# Side-chain changes in a helical minibinder for a bis(5'-nucleosyl)-tetraphosphatase

A methionine on one of the target's strands met both a valine and a tyrosine of the starting binder, within a site that extended to an arginine-rich helix. The target was an asymmetrical bis(5'-nucleosyl)-tetraphosphatase from Bacillota, and the binder had 93 residues. All structures and binding effects described here were predicted by computation, not measured.

Target sequence: MRYEKSCGAVVFRQIGETWHVLLIRHERGHHISFPKGHVEPGENERQTAEREVLEETGIRVSVDMRFRAENRYMARPDVEKLVVFFVGIAGDQEPVAQQGEVAVAEWVDVDQAFERLTYEHDRRILRRALRYVRKGIAK

Starting binder sequence: SLEILEERKEIAEAMQEEIKEIQRERAARVLEIQAEVRENAGGLSPEEVEEILNAIVEGYNQKQQEYSQLYDILQNMIDDLEQMYEEELAALQ

Co-folded model of the target and the binder:
Amino acid sequence: MRYEKSCGAVVFRQIGETWHVLLIRHERGHHISFPKGHVEPGENERQTAEREVLEETGIRVSVDMRFRAENRYMARPDVEKLVVFFVGIAGDQEPVAQQGEVAVAEWVDVDQAFERLTYEHDRRILRRALRYVRKGIAK
Amino acid sequence: SLEILEERKEIAEAMQEEIKEIQRERAARVLEIQAEVRENAGGLSPEEVEEILNAIVEGYNQKQQEYSQLYDILQNMIDDLEQMYEEELAALQ
Repeated sequence: MRYEKSCGAVVFRQIGETWHVLLIRHERGHHISFPKGHVEPGENERQTAEREVLEETGIRVSVDMRFRAENRYMARPDVEKLVVFFVGIAGDQEPVAQQGEVAVAEWVDVDQAFERLTYEHDRRILRRALRYVRKGIAK
Repeated sequence: SLEILEERKEIAEAMQEEIKEIQRERAARVLEIQAEVRENAGGLSPEEVEEILNAIVEGYNQKQQEYSQLYDILQNMIDDLEQMYEEELAALQ
């Protein structure tokens, strides 16, 4: 079994009483998901998540690691992938999609985000993350 | 009443641990199945073997998603119990 590991974050912005979540649409495959990417040599999970959010979307965020969601799946025969997500609150920032990798980076109203996410596991993660930040625990 | 909340939380956590054990057992089993497919692949093209292996991966991932959904339901219950515990504790002060 070969192993791959990526880290990312479910990044929120609150506008009035409405929550928005940072989503990307990938250039390749056109799927809609949270920003994430592979762990680089010498990085821990926090460093990877914050770097990938910044690289893919231009959003600067400090993640709250007290929230941790994992998605573990077999990406292809003999390859298991682990994706770890934390949460963050970004405040008043506008995203800029990473040229060549990300087609669209945008704040999406969370009710719409449930419909727009490509994968069911991302919807489950969003549900947990939204519940977490609504309790006012996320930083 | 704090004791009851703790007990309910412990039960939910034990169920989560059982789900993770099932997922680990299924991961180990899928590797055995893949090895059997490769070992017994005589007469099949490499492309045919890959199609079989991909179908096995699809079935594995679908079932693991179902278990992960149950895990998340239990996590929501745990989060609720933790909130109730904190509220009860604050009311005692």

On binder helix 1, Leu31 lay against target Met1, and Arg38 formed a salt bridge with target Asp78. On helix 2, Leu53, Val57, Tyr60 and Asn61 gathered around target Met74 and Pro77, while Asp72, Asn76 and Asp80 faced the target's basic helix. Each trial altered the template, meaning the best design up to that point.

## Trial 1: R38S

Predicted binding after R38S was weaker. Binder Arg38 had paired with Asp78 in a target loop, whereas the serine variant could not be placed reliably. Serine is short and uncharged, so loss of that ion pair may have mattered in this template.

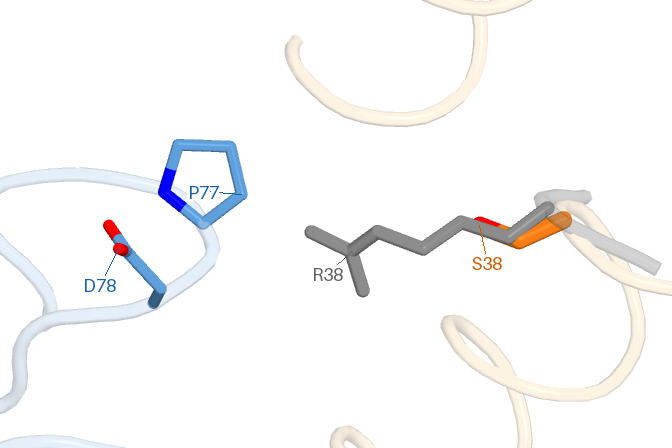
R38S near target Pro77 and Asp78, with the old side chain gray, the new one orange and target residues blue. These views use one predicted model apiece and draw its polar contacts as dashes; the discussion ignores those that don't recur across predictions.

## Trial 2: L31E, V57T, S68P and Q75R

In silico, the affinity of the L31E, V57T, S68P and Q75R variant fell far below the template's. No dependable binding mode emerged. Polar groups replaced the nonpolar contacts of binder Leu31 with target Met1 and of binder Val57 with target Met74 and Pro77. Proline could also have distorted helix 2, and the new arginine risked repelling target Arg128, but these effects were not separable.

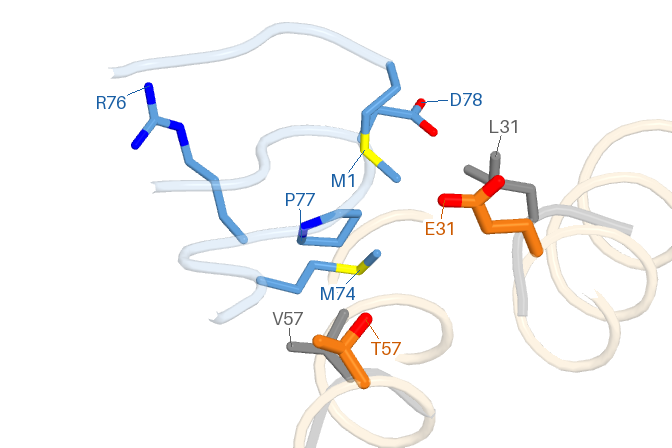
L31E and V57T, laid onto the earlier design's pose, with target Met1, Met74, Arg76, Pro77 and Asp78.

## Trial 3: L31M, Q65W, Q75L and D80E

The variant with L31M, Q65W, Q75L and D80E was predicted to be a much weaker binder. In the template, Leu31 touched target Met1, Gln65 grazed target His121 and Arg124, Gln75 grazed target Arg128, and Asp80 paired with target Arg131. The variant's position was uncertain, and neither the added bulk nor the longer acid could be singled out.

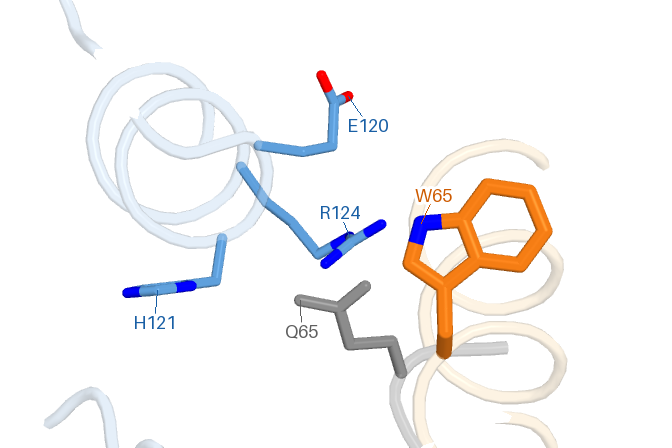
Q65W with target Glu120, His121 and Arg124.

## Trial 4: N76E

Computed binding after N76E was about the same, and the template was kept. Binder Asn76 had hydrogen-bonded to target Arg131 and rested against it. Glutamate kept only the packing and formed no salt bridge, although its charge may have offset the lost hydrogen bonds.

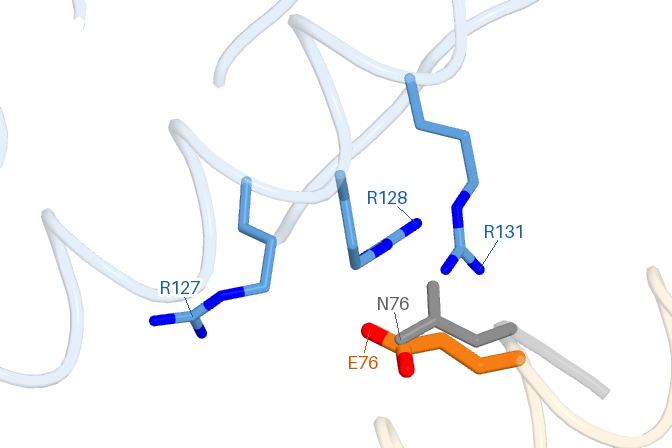
N76E with target Arg127, Arg128 and Arg131.

## Trial 5: L31K, R38G, Q75Y and D80E

With L31K, R38G, Q75Y and D80E, modelled affinity declined sharply. The changes placed a charge at the contact with target Met1, removed the partner of target Asp78, added a ring near target Arg128 and lengthened the acid facing target Arg131. With no trustworthy pose for the variant, their shares of the loss remained unknown.

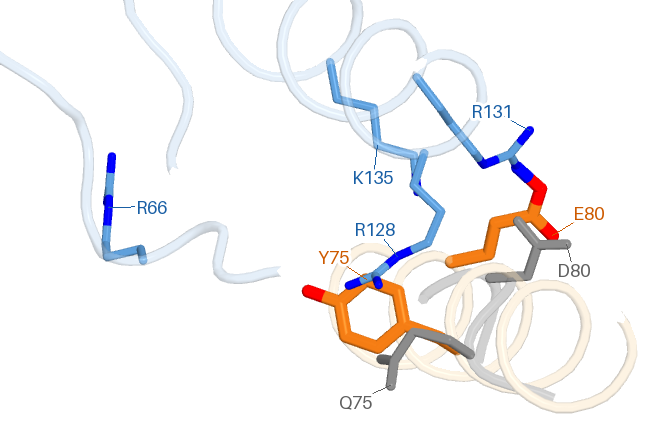
D80E and Q75Y with target Arg66, Arg128, Arg131 and Lys135.

## Trial 6: Q34N, D72H, Q75F and Q83M

Combining Q34N, D72H, Q75F and Q83M gave a far weaker predicted binder. The three binder glutamines had made only marginal contacts, whereas Asp72 had formed salt bridges with target Arg124 and Arg128. Histidine cannot supply that negative charge, a plausible but untested explanation, since the variant had no settled placement.

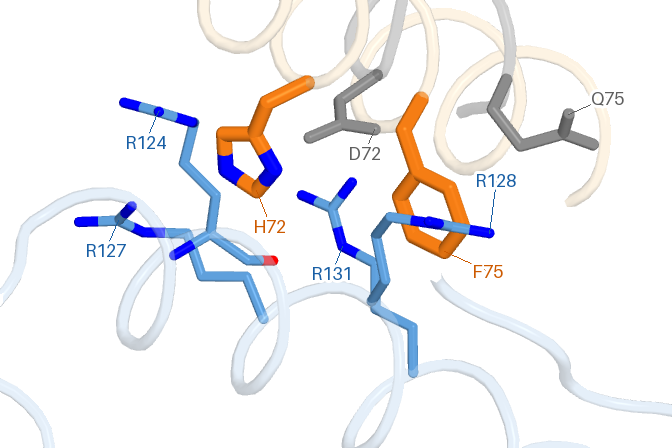
D72H and Q75F with target Arg124, Arg127, Arg128 and Arg131.

## Trial 7: E50F

Binding after E50F was predicted to be stronger, and this variant became the template. Neither glutamate nor phenylalanine at this position in binder helix 2 touched the target consistently, so the contacts did not explain the gain.

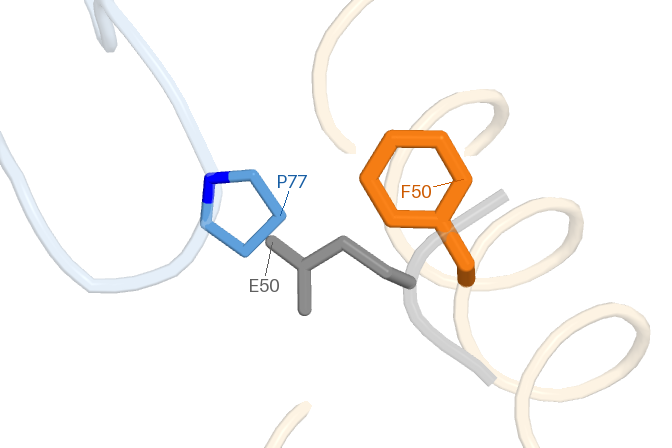
E50F with target Pro77.

## Trial 8: D80Q

In silico, the D80Q variant's affinity dropped far below the template's. Binder Asp80 had by now formed salt bridges with both Arg131 and Lys135 of the target, while the glutamine variant could not be positioned with confidence. An amide can hydrogen-bond but lacks charge, suggesting that this basic patch needed an acid. Because glutamine is also longer, length may have contributed.

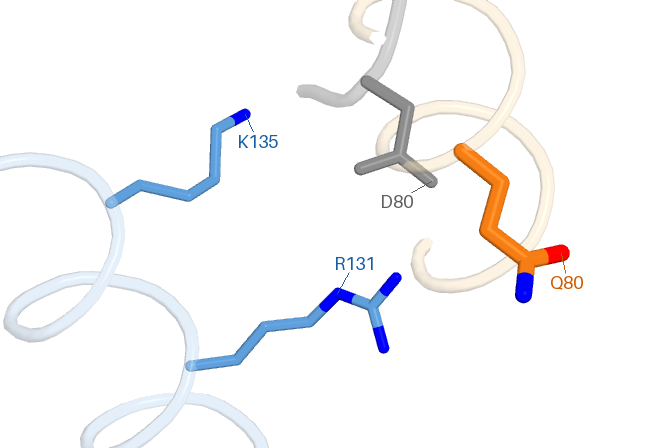
D80Q with target Arg131 and Lys135.

## Trial 9: N76Y

As a variant of the template, N76Y was a weaker binder in the model. Tyrosine at binder position 76 spread across target Arg127, Arg128 and Arg131, and binder Gln69 gained contact with target Arg124, but the hydrogen bond to Arg131 disappeared. Glutamate had lost that bond without penalty, so the ring's bulk or lack of compensating charge was a likelier cause.

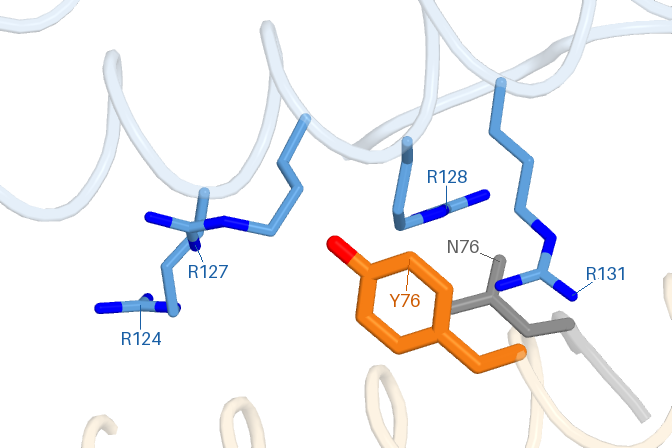
N76Y with target Arg124, Arg127, Arg128 and Arg131.

## Trial 10: R38Q, L53Y, V57L and Q65R

Expected binding after R38Q, L53Y, V57L and Q65R was much weaker. Binder Leu53 had rested on target Pro77, and Val57 on target Met74 and Pro77, while Arg38 and Gln65 only brushed the surface. Larger side chains may have crowded the nonpolar patch, or the new arginine may have repelled target Arg124. No reliable complex was obtained to distinguish these possibilities.

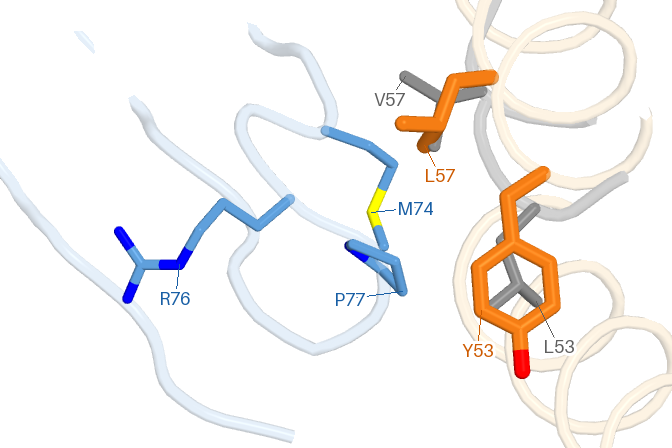
V57L and L53Y with target Met74, Arg76 and Pro77.

## Trial 11: A27L

The A27L variant's computed affinity improved over the template's, and the change was carried forward. Alanine at this position in binder helix 1 had made no lasting contact, whereas leucine reached Glu80 on a target strand. It probably filled unused space against the nonpolar stem of that glutamate.

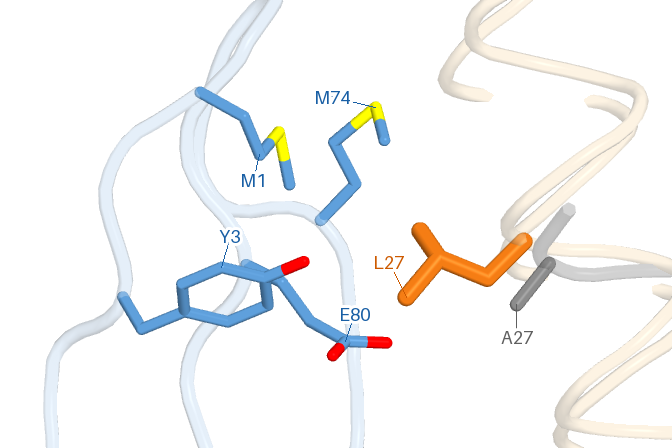
A27L with target Met1, Tyr3, Met74 and Glu80.

## Trial 12: S68F

S68F gave a stronger predicted binder and was added to the template. Binder Ser68 had scarcely reached target Arg124. Phenylalanine lay against target Glu70, Asn71, Arg72 and Arg124, spanning strand and helix, and binder Gln83 gained contact with target Lys135. A flat ring can cover the aliphatic portions of long polar side chains, which probably suited this surface.

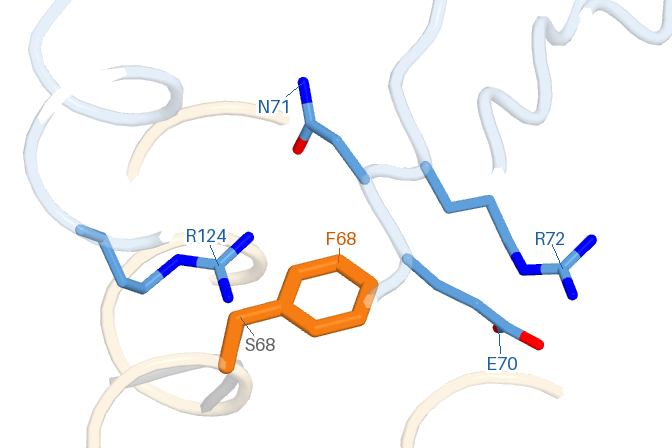
S68F with target Glu70, Asn71, Arg72 and Arg124.

## Trial 13: E17A, K20R, Y71W and D72T

Modelled binding after E17A, K20R, Y71W and D72T was far weaker, with no well-defined pose. Of the replaced binder residues, only Asp72 had steadily engaged the target, through packing and salt bridges with Arg124 and Arg128. Its neutralization was again the leading suspect, although it was not tested alone.

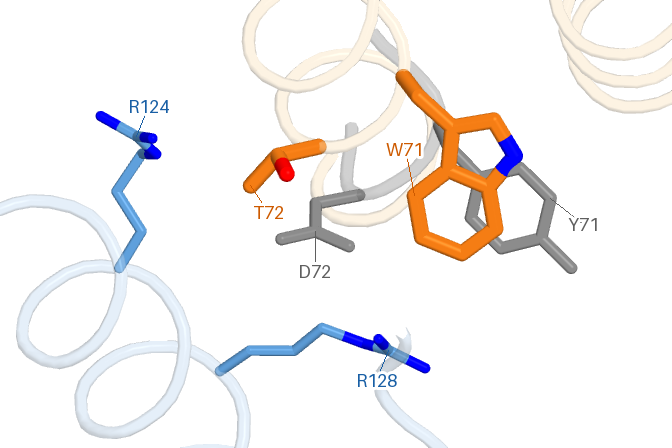
D72T and Y71W with target Arg124 and Arg128.

## Trial 14: R26M, Q34M, Y71W and M84E

In silico, R26M, Q34M, Y71W and M84E together raised affinity over the template, and all four were retained. Binder Gln34 had touched target Pro77; the flexible, nonpolar methionine covered target Met74 as well. Binder Trp71 newly skimmed target Arg68 and Arg128, while positions 26 and 84 still lacked steady contact.

Elsewhere, binder Tyr60 gained contact with target Tyr73 and Glu80. Binder Arg38 lost its salt bridge to target Asp78, Asn61 its packing with target Met74, and Gln83 its packing with target Lys135. Better coverage of the nonpolar patch may have outweighed these losses, but no single change could be credited.

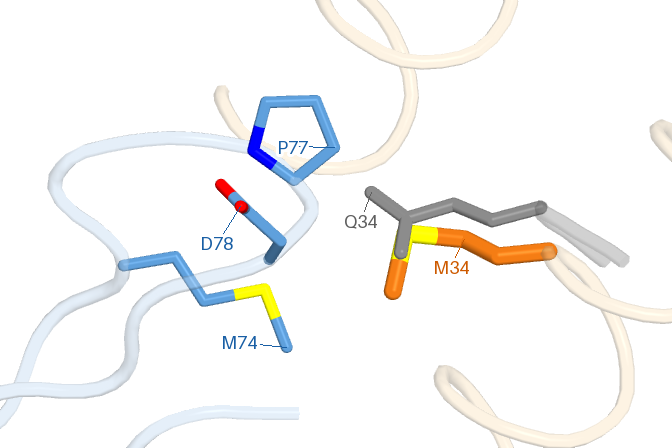
Q34M with target Met74, Pro77 and Asp78.

## Trial 15: N61W

As a variant of the template, N61W was predicted to bind much more weakly. Binder Asn61 had lain against target Tyr73 and hydrogen-bonded to the backbone of target Met74. The tryptophan variant could not be placed reliably, perhaps because an indole could not reproduce that close polar fit.

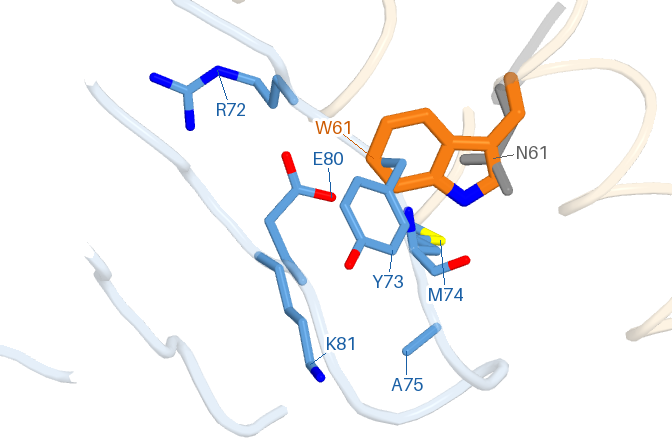
N61W, laid onto the earlier design's pose, with target Arg72, Tyr73, Met74, Ala75, Glu80 and Lys81.

## Trial 16: F68W

Predicted binding after F68W was weaker. Tryptophan met the same target residues as phenylalanine: Glu70, Asn71, Arg72 and Arg124. Meanwhile, binder Val30 lost contact with target Met74 and binder Asn61 regained it. The larger ring may have shifted the binder without reaching any new partner.

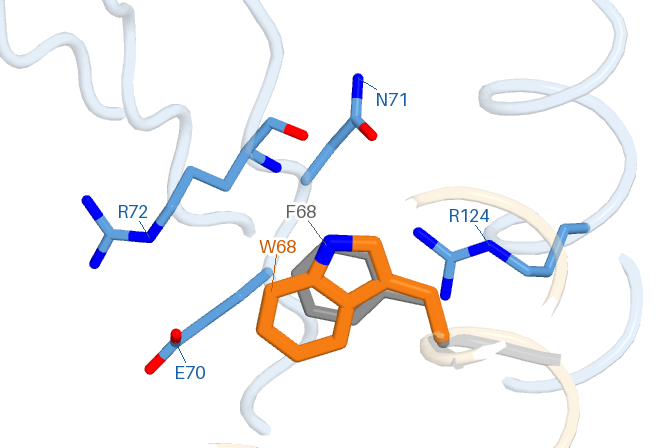
F68W with target Glu70, Asn71, Arg72 and Arg124.

## Trial 17: N61G

The N61G variant's computed affinity declined steeply, and its placement was uncertain. Glycine removed the binder side chain that touched target Tyr73 and bonded to the target Met74 backbone, and may also have loosened helix 2. Since both larger and smaller replacements fared badly, the asparagine's specific hydrogen bond probably mattered.

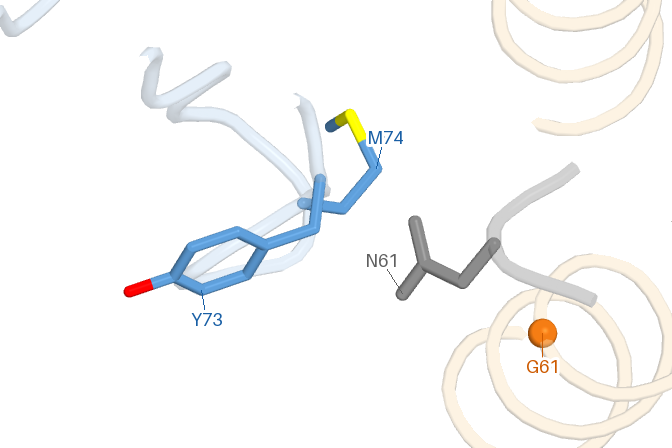
N61G with target Tyr73 and Met74.

## Trial 18: V30S

V30S was predicted to be about as effective a binder as the template and was not adopted. Binder Val30 had rested against target Met74, which serine only grazed. The salt bridge from binder Lys20 to target Glu70 and the packing of binder Tyr60 with target Glu80 were also lost, suggesting that these contacts contributed little.

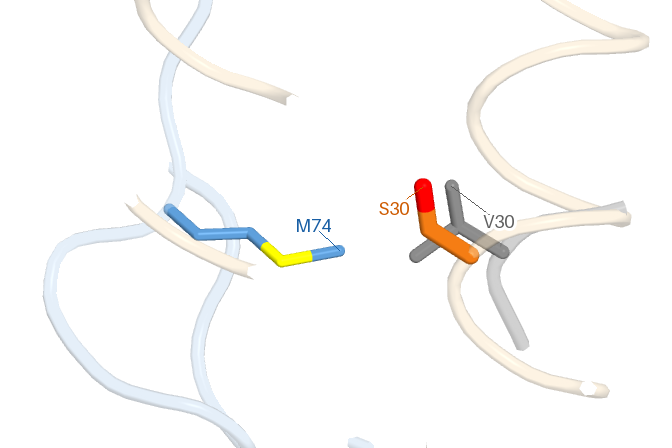
V30S with target Met74.

## Trial 19: V57A

Modelled binding after V57A was essentially unchanged, and the template stood. Alanine at binder position 57 kept valine's contact with target Met74 but no longer reached target Pro77. Binder Phe50 now touched that proline, which may have compensated.

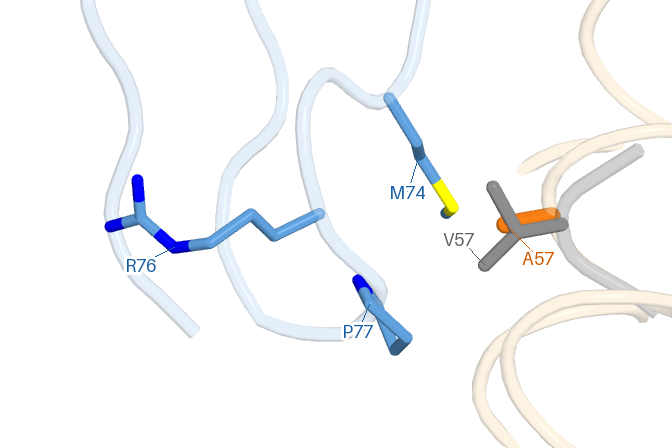
V57A with target Met74, Arg76 and Pro77.

## The final design and the target's preferences

The best design overall came from trial 14 and carried R26M, A27L, Q34M, E50F, S68F, Y71W and M84E. It was predicted to bind far better than the starting design, with a confidently modelled interface.

Final binder sequence: SLEILEERKEIAEAMQEEIKEIQREMLARVLEIMAEVRENAGGLSPEEVFEILNAIVEGYNQKQQEYFQLWDILQNMIDDLEQEYEEELAALQ

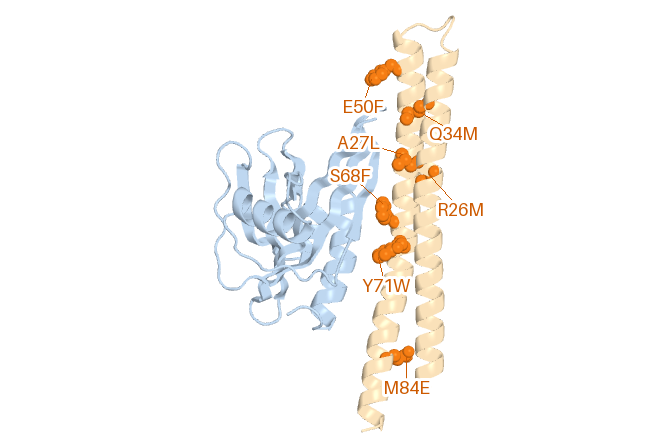
The final complex, with the target pale blue, the binder pale orange and side chains that differ from the start as orange spheres.

The predictions favored nonpolar cover around target Met74 and Pro77, supplied by binder Met34, Leu53, Val57 and Tyr60, with Leu31 against target Met1. Binder positions 30 and 57 each tolerated a smaller residue. Within this patch, asparagine was preferred at binder position 61, where it bonded to the target backbone. Leucine at position 27 and phenylalanine at position 68 usefully extended the interface, and Phe50 helped for reasons the contacts left unclear.

Along the target's basic helix, the predictions favored acids: binder Asp80 opposite target Arg131 and Lys135 and, on evidence from combined changes only, binder Asp72 opposite target Arg124 and Arg128. Binder position 76 accepted asparagine or glutamate. The predictions argued against neutralizing either aspartate, replacing Asn61, or placing tryptophan at position 68 or tyrosine at position 76. Shortening binder Arg38 to serine was also disfavored in the starting design, although its salt bridge was absent from the final one.